Designing a nanobody against a DksA C4-type domain

An aspartate, set in a loop between two closely spaced cysteines, is the landmark of this site, which also spans helices and further loops. The target is a DksA C4-type domain-containing protein from Xanthomonadaceae, possibly just one domain of it, and the binder is a nanobody. All structures and outcomes here come from prediction, so real binding may differ.

Target sequence: MGHNDHMDDNDGLAEFLIELLEGEHLDGAAAGITRRVIDRGLESLTDKQKFVFERDVMTTFGNATCDACENEIPMSEKAHALQNGGMCNYCWHMMEKLKNE

Starting nanobody: QVQLVESGGGSVQAGGSLRLSCAASGYTDNNYVIGWFRQAPGKEREGVAALKVLFGRTYYADSVKGRFTVSLDNAKNTVYLQMNSLKPEDTALYYCAASRAGFGNVLAPAAYKYWGQGTQVTVSA

A model of the two together, with the target as the first chain:
């Protein structure tokens, strides 16, 4: 539980940031800065990079509301929601059921 | 490789209408979002409207609600922005943008990975 510079996923934050990158939700400077945060921690960023990270990553993707039911998407579901297009697990499974009918 | 091509820009007098097109290619499923953005000289690029393709859900900036409509022609992989009741303040370079669908703010430029080159809209008083 010490100070470490890699992103331990205590509440799903690291998984969320990793999926933003691997799911191709980010481009340009925001993507590079996010990779640096994952690899080396937030304190490795310059002040300009912290500003970009806060604006273009944390604020832009900060409030997760299910696209179908408008309920909050919990942290444990955020990476999956990025993979599935912005739905909570329940609504995504209902959508999959409709596709298979 | 996602590619976006805008068209339909032009000049019109206030009160007129234009329809912009954004032809998208490169996505293999419907799990993506198309956004329309605009940038006037000296101003920041701002979100105008967006459409998540899978369920056809639409989003609008307050400044264009009731005047602009975004729609999808699934057969052509083309998203349209119908702009009615145009005002001089709508004059800008209009871009379409695309990304995988998610829960990001679809009217924020940072939520989008792919961008078109833009089409000019000019509204005369």
């Amino acid at each position: 539980m010490g100070h470490n510079d890699h992103m331990d996923d205590n509440d799903g934050l690291a998984e969320f940031l990793i999926e933003l990158l691997e799911g191709e939700h980010l481009d340009g400077a925001a993507a590079g800065i996010t990779r640096r945060v994952i690899d080396r921690g937030l304190e490795s960023l310059t002040d300009k990079q912290k500003f970009v990270f806060e604006r273009d990553v944390m604020t832009t993707f900060g409030n997760a509301t299910c696209d179908a039911c408008e309920n909050e998407i919990p942290m444990s579901e955020k990476a999956h929601a990025l993979q599935n297009g912005g739905m909570c697990n329940y609504c995504w499974h209902m959508m999959e059921k409709l596709k298979n009918e | 490789q996602v590619q976006l091509v805008e068209s339909g820009g032009g000049s019109v007098q206030a009160g007129g209408s234009l329809r912009l097109s954004c032809a998208a290619s490169g996505y293999t499923d419907n799990n993506y979002v198309i956004g329309w953005f605009r940038q006037a000289p000296g101003k920041e690029r701002e979100g105008v409207a967006a459409l998540k393709v899978l369920f056809g859900r639409t989003y609008y900036a307050d400044s264009v609600k009731g005047r602009f409509t975004v729609s999808l022609d699934n057969a052509k992989n083309t998203v349209y922005l119908q702009m009615n009741s145009l005002k001089p303040e709508d004059t800008a370079l209009y871009y379409c943008a695309a990304s995988r669908a998610g829960f990001g703010n679809v009217l924020a430029p940072a939520a989008y990975k792919y961008w078109g080159q833009g089409t000019q809209v000019t509204v005369s008083a």

Residues are numbered sequentially along each chain, without an antibody numbering scheme. At the start, the binder's K52 and R57 in CDR2 form salt bridges with that aspartate, target D67, and with target E70, respectively. In CDR3, binder F103 lies among target F16, F61, A64, K78, A81 and L82. Each candidate carries substitutions in the nanobody and is compared with the best design so far.

What happens with S99H+F103S, both in CDR3?

Result: predicted binding is essentially unchanged, and the starting design stays. Binder S99 only grazes target E24 and H25, whereas histidine rests against H25 and hydrogen bonds to it. Serine at 103 keeps only target F61 from the ring's broad set of neighbours. New polar contacts may offset the lost nonpolar surface, though the two effects cannot be separated.

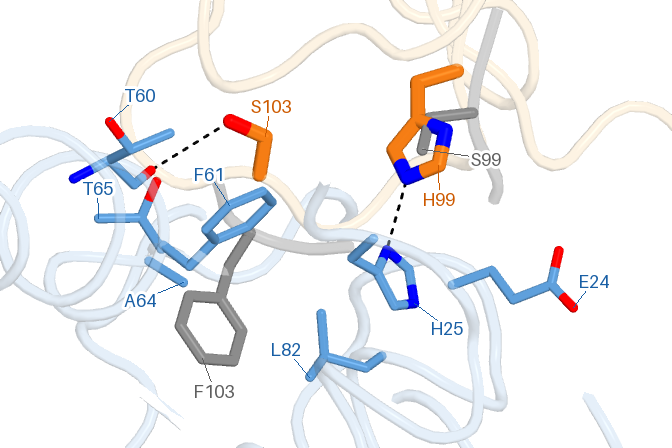
S99H+F103S near target E24, H25, F61 and L82, with old side chains gray, new ones orange and target residues blue. Dashes in these pictures mark polar contacts in a single prediction; some don't hold up in repeat predictions, and the text doesn't count them.

How does A108Q, further along CDR3, fare?

Result: computed binding goes down. The alanine brushes target T60, while the longer, polar glutamine finds no steady partner. Binder N31 gains hydrogen bonds to the target backbone, but the salt bridge from binder R57 to target E70 disappears, suggesting a shift in the whole fit.

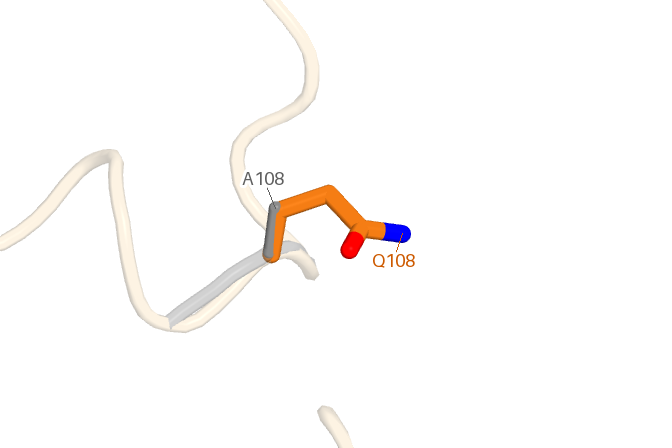
A108Q, with the old binder laid onto the new pose and no target residue close enough to be drawn.

What about F103V+N105G in CDR3?

Result: the predicted effect is negative. Valine still meets target A64, A81 and L82 but falls short of F16, F61 and K78. Glycine keeps the hydrogen bond that binder N105 makes to target T60, since it runs between backbones. Less filling of the pocket around 103 or a looser loop could be responsible.

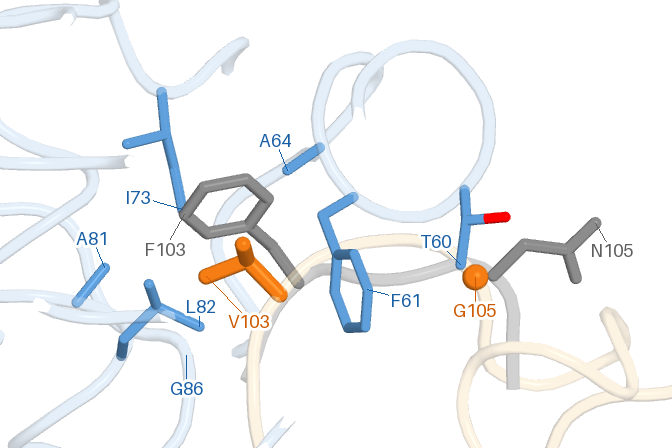
F103V+N105G beside target T60, F61, A64, A81 and L82.

What follows from R57Q+S99G, in CDR2 and CDR3?

Result: predicted binding is sharply reduced, and no reliable bound arrangement emerges. Binder R57 had bonded to the backbone of target D67 and paired with E70, while S99 hardly reached the target. The pair removes a positive charge and adds flexibility, but the cause remains uncertain.

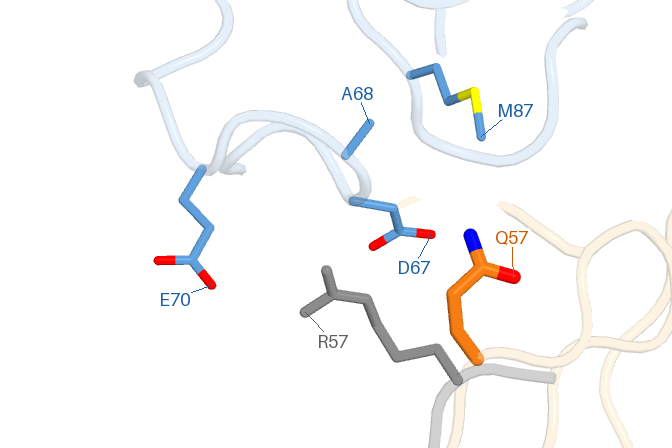
The R57Q substitution with target D67, A68, E70 and M87.

What does A101T do in CDR3?

Result: computed binding goes up, and this becomes the best design so far. The alanine sits against target G85; the larger threonine makes only glancing contact with H25, L82, G85 and G86. Binder R57 gains a hydrogen bond to the backbone of target A68, while binder Y114 loses one to E24. These mixed changes do not clearly explain the gain.

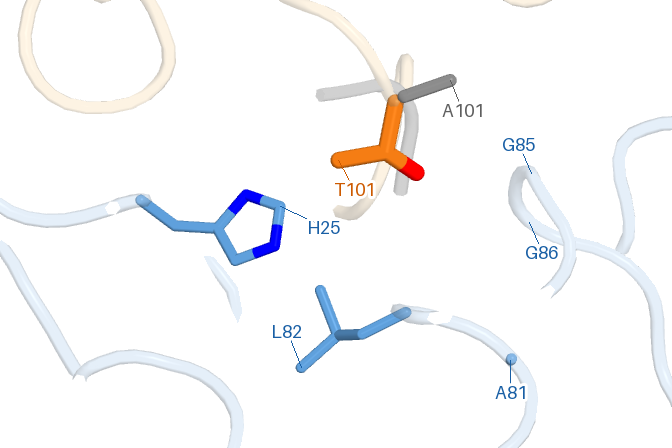
A101T among target H25, A81, L82, G85 and G86.

With T101 in place, how does Y59H+A110N, in CDR2 and CDR3, compare?

Result: predicted binding is reduced. Histidine loses the tyrosine's faint contact with target D67. Asparagine hydrogen bonds to target D56 but gives up the alanine's close fit against D56 and T60. An exposed hydrogen bond competes with water, so it may be a poor trade for that fit.

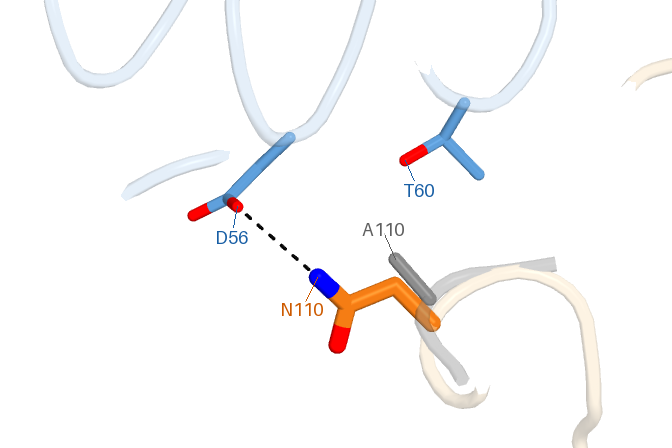
The A110N substitution beside target D56 and T60.

What if F103L is made alone in CDR3?

Result: the predicted effect is negative. Leucine holds on to target A64, K78, A81 and L82 but loses the aromatic F16 and F61. Binder F55 and R57 also lose contacts with target A68. In this background, the smaller side chain seems to seat the binder less well.

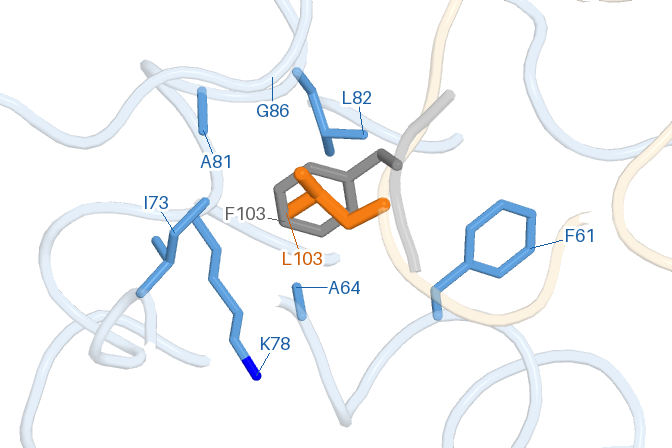
F103L surrounded by target F61, A64, K78, A81 and L82.

How is A111T in CDR3 received?

Result: computed binding goes down steeply, with no dependable placement of the binder. The alanine lies at the fringe of target T60 and F61. Threonine branches close to the backbone and may crowd this spot or disturb the loop, although there are no new contacts to confirm it.

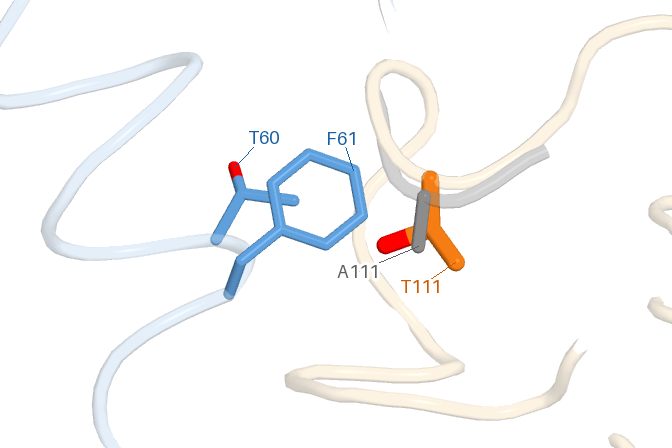
A111T next to target T60 and F61.

What comes of V33Y+A108L, in CDR1 and CDR3?

Result: predicted binding is improved, and both substitutions join T101 in the best design so far. Neither valine nor tyrosine at 33 touches the target steadily here. Leucine extends the alanine's contact with target T60 to T59, plausibly covering the nonpolar parts of both threonines. Binder R100 gains a salt bridge to target E24, while binder K52 and K113 lose theirs. Neither substitution can take sole credit.

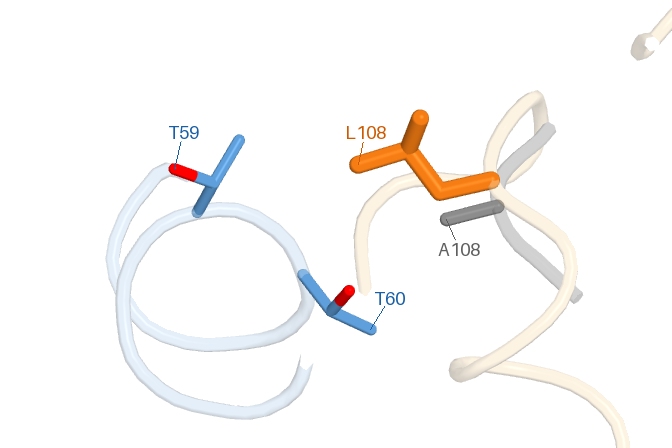
The A108L substitution beside target T59 and T60.

What does the reversion T101A do to this design?

Result: computed binding goes down, so threonine stays. It now nestles against target H25, whereas alanine only skims H25 and L82. The salt bridge from binder R100 to target E24 also goes, suggesting that threonine helps hold this stretch of CDR3 in place.

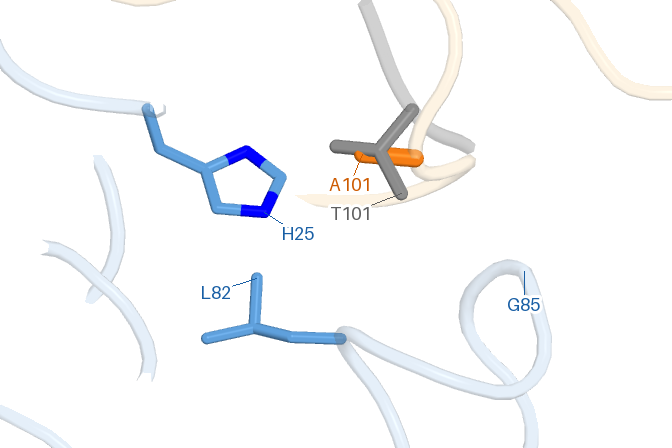
T101A near target H25, L82 and G85.

Where does G104D+L108G in CDR3 lead?

Result: the predicted effect is strongly negative, and the complex has no trustworthy arrangement. Binder G104 lies lightly against target T60, F61 and A64, where a charged side chain may not fit. Glycine at 108 removes the side chain that covered target T59 and T60. Either could contribute.

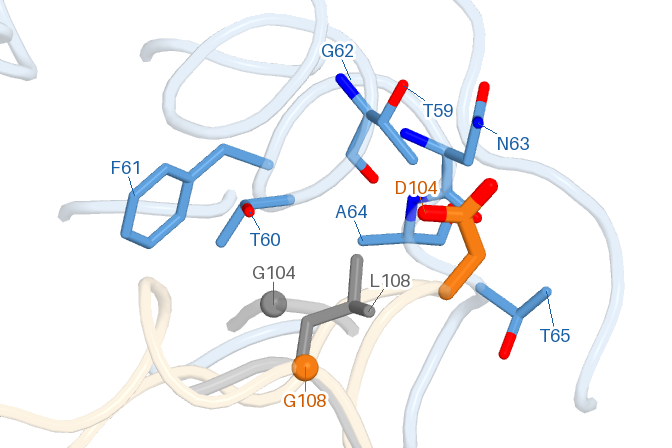
G104D+L108G laid onto the earlier design's pose, with target T59, T60, F61 and A64.

What happens when T101A+F103L are made together?

Result: predicted binding is improved, and the best design so far now carries Y33, A101, L103 and L108. Alanine trades target H25 for G85. Leucine keeps target A64, K78, A81 and L82, releasing F16, F61, I73 and G86. Binder Y33 now lies against target D67 and hydrogen bonds to it, and binder K52 regains its salt bridge there.

Each substitution was unfavorable alone, although F103L was tested before Y33 and L108 arrived. Together, the smaller side chains may let the binder settle toward target D67.

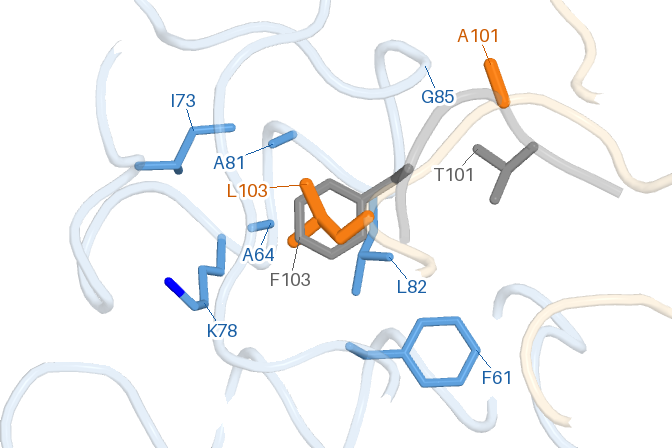
T101A+F103L with target F61, A64, K78, A81, L82 and G85.

How does Y33R+K113Y, in CDR1 and CDR3, perform?

Result: computed binding goes down a long way. Despite its positive charge, arginine does not take over the tyrosine's bond to target D67 and merely grazes F61. Tyrosine at 113 lies along target E24, L26 and D27 but cannot replace the lysine's salt bridge to E24. Losing polar partners for both acidic residues is a plausible cause.

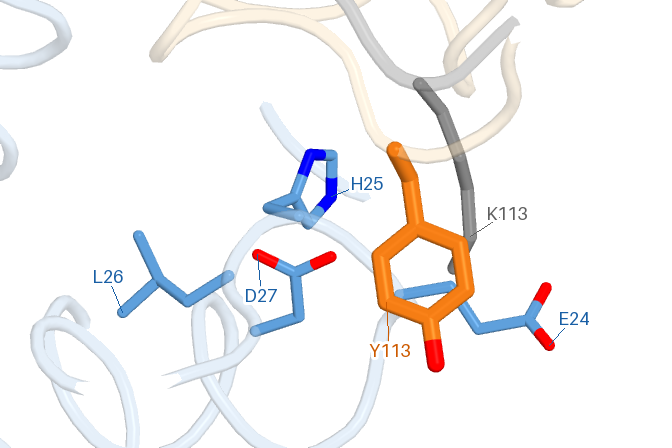
The K113Y substitution by target E24, H25, L26 and D27.

What is the effect of L103M+A110V in CDR3?

Result: predicted binding is greatly reduced. Methionine keeps the leucine's neighbours and adds target F16 and I73, while valine meets D56 and T60 just as alanine does. Binder Y33 loses its close fit against target D67. The contacts do little to explain so large a fall, and touching more of the target evidently guarantees nothing.

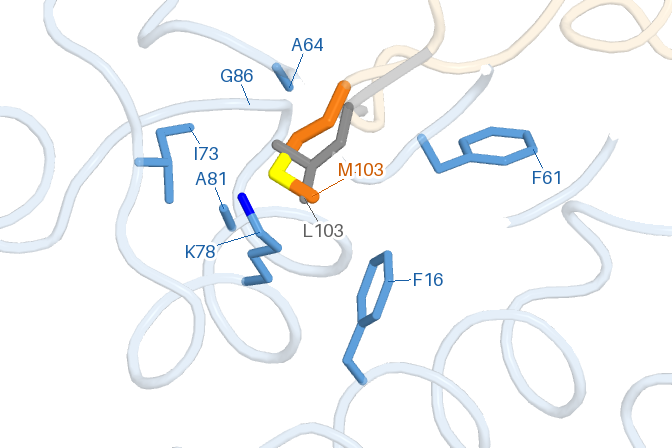
The L103M substitution among target F16, A64, I73, K78 and A81.

What does R57N do by itself in CDR2?

Result: the predicted effect is about neutral, and R57 stays. Arginine forms a salt bridge with target E70 and hydrogen bonds to the backbone of D67 and A68. Asparagine offers a hydrogen bond to E70 instead, so a positive charge appears dispensable here.

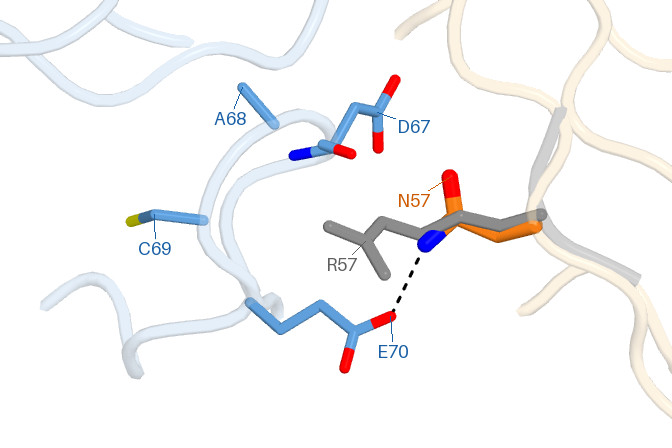
R57N beside target D67, A68, C69 and E70.

How about A101P+A110G in CDR3?

Result: computed binding goes down markedly. Proline meets target G85 as alanine does, while glycine loses the fit against D56 and T60 and only brushes T60 and F61. Proline restricts the backbone and glycine frees it, so altered loop shape may matter alongside the missing methyl group.

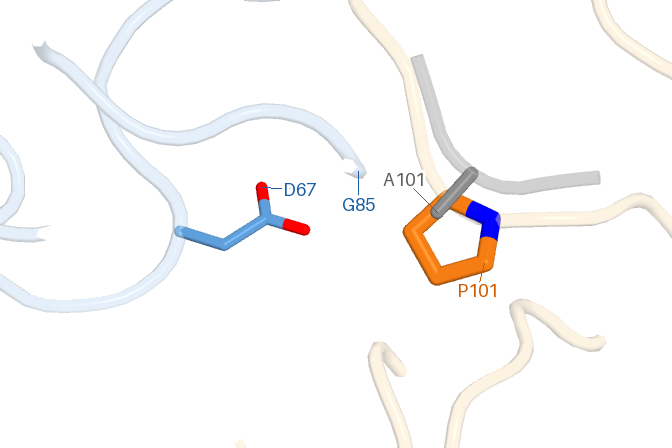
The A101P substitution near target D67 and G85.

What does R57N+L108Q, in CDR2 and CDR3, bring?

Result: predicted binding is reduced. Asparagine again replaces the arginine's contacts with a hydrogen bond to target E70. Glutamine loses the leucine's hold on target T59 and scarcely reaches T60. Because R57N alone is neutral, L108Q is the likelier cause, in keeping with the earlier glutamine at 108.

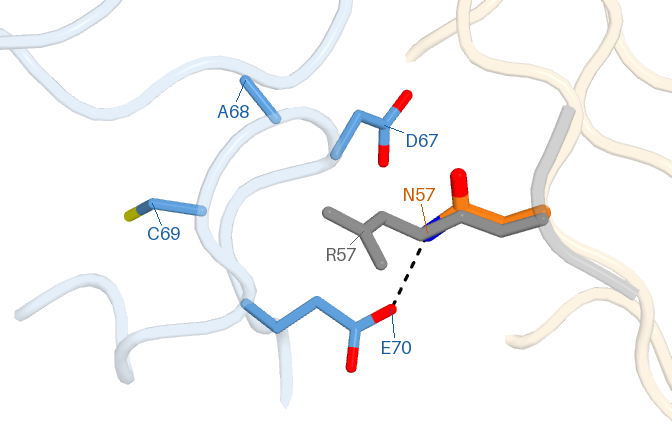
The R57N substitution of this pair, with target D67, A68 and E70.

What happens with F55N in CDR2?

Result: the predicted effect is strongly negative. The ring covers target D67, A68 and M87, whereas asparagine only hydrogen bonds to D67. Binder R57 gains a salt bridge to D67 but loses its bond to A68, and binder Y33 lets go of D67. The ring probably supplies nonpolar cover and supports its neighbours' positions.

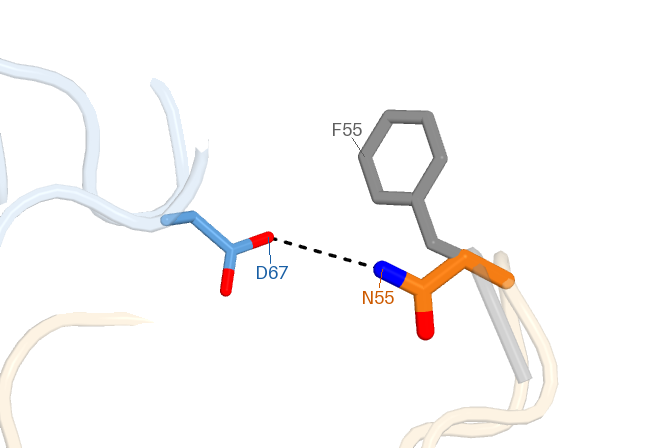
F55N with target D67, the old binder laid onto the new pose.

How does G102S+L103K in CDR3 turn out?

Result: computed binding goes down drastically, leaving the binder's position unresolved. Binder G102 skirts target D67, L82, G85 and G86, where even serine may be cramped. Lysine would put a charge in the leucine's largely nonpolar pocket, beside target K78. Either explanation is possible.

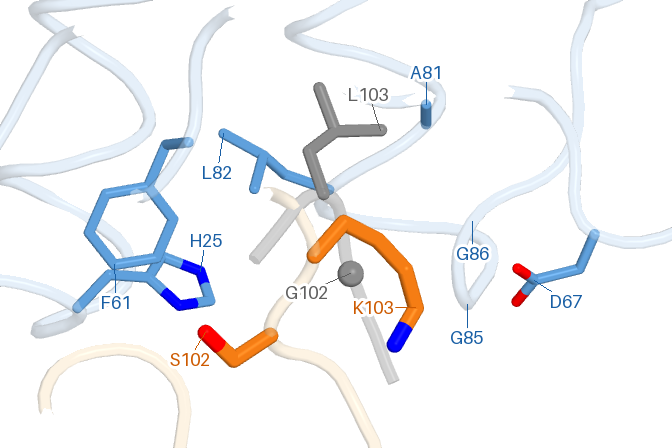
G102S+L103K with target F61, D67, A81, L82, G85 and G86.

The best design overall carries V33Y+F103L+A108L, with position 101 back at alanine. Its predicted binding is far better than that of the start, and its interface is modelled with confidence.

Final nanobody: QVQLVESGGGSVQAGGSLRLSCAASGYTDNNYYIGWFRQAPGKEREGVAALKVLFGRTYYADSVKGRFTVSLDNAKNTVYLQMNSLKPEDTALYYCAASRAGLGNVLLPAAYKYWGQGTQVTVSA

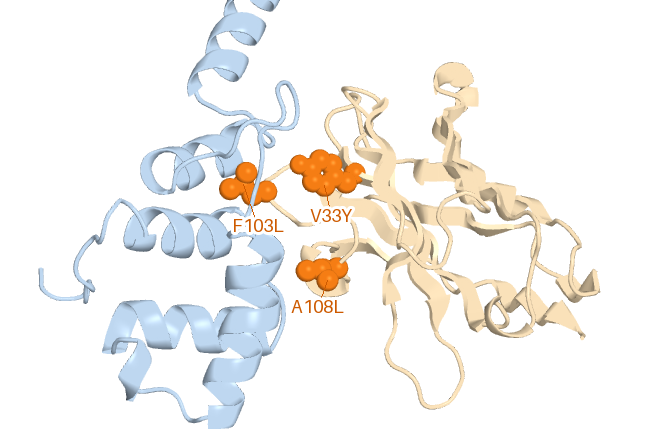
The whole final complex, with the target pale blue, the binder pale orange and side chains that differ from the start as orange spheres.

The predictions favor a binder that surrounds target D67 with a hydrogen bond from Y33, a salt bridge from K52 and the ring of F55, which also covers target A68 and M87. Target E70 accepts either arginine or asparagine at binder position 57, and binder K113 supplies a positive partner for target E24.

In CDR3, they favor leucine at 103 against target A64, K78, A81 and L82, provided it comes with alanine at 101; with threonine there, phenylalanine does better. Along the helix bearing target D56, T59 and T60, they favor nonpolar leucine at 108, small alanine at 110 and a backbone hydrogen bond from position 105.

The clearest things to avoid, on these predictions, are asparagine at binder position 55, glutamine at 108 and threonine at 111. Keeping the glycines at 102 and 104 and avoiding a charge at 103 also look prudent, though that evidence comes from paired substitutions. Positions 101 and 103 are best chosen together, since the computed effect of one appears to depend on the other.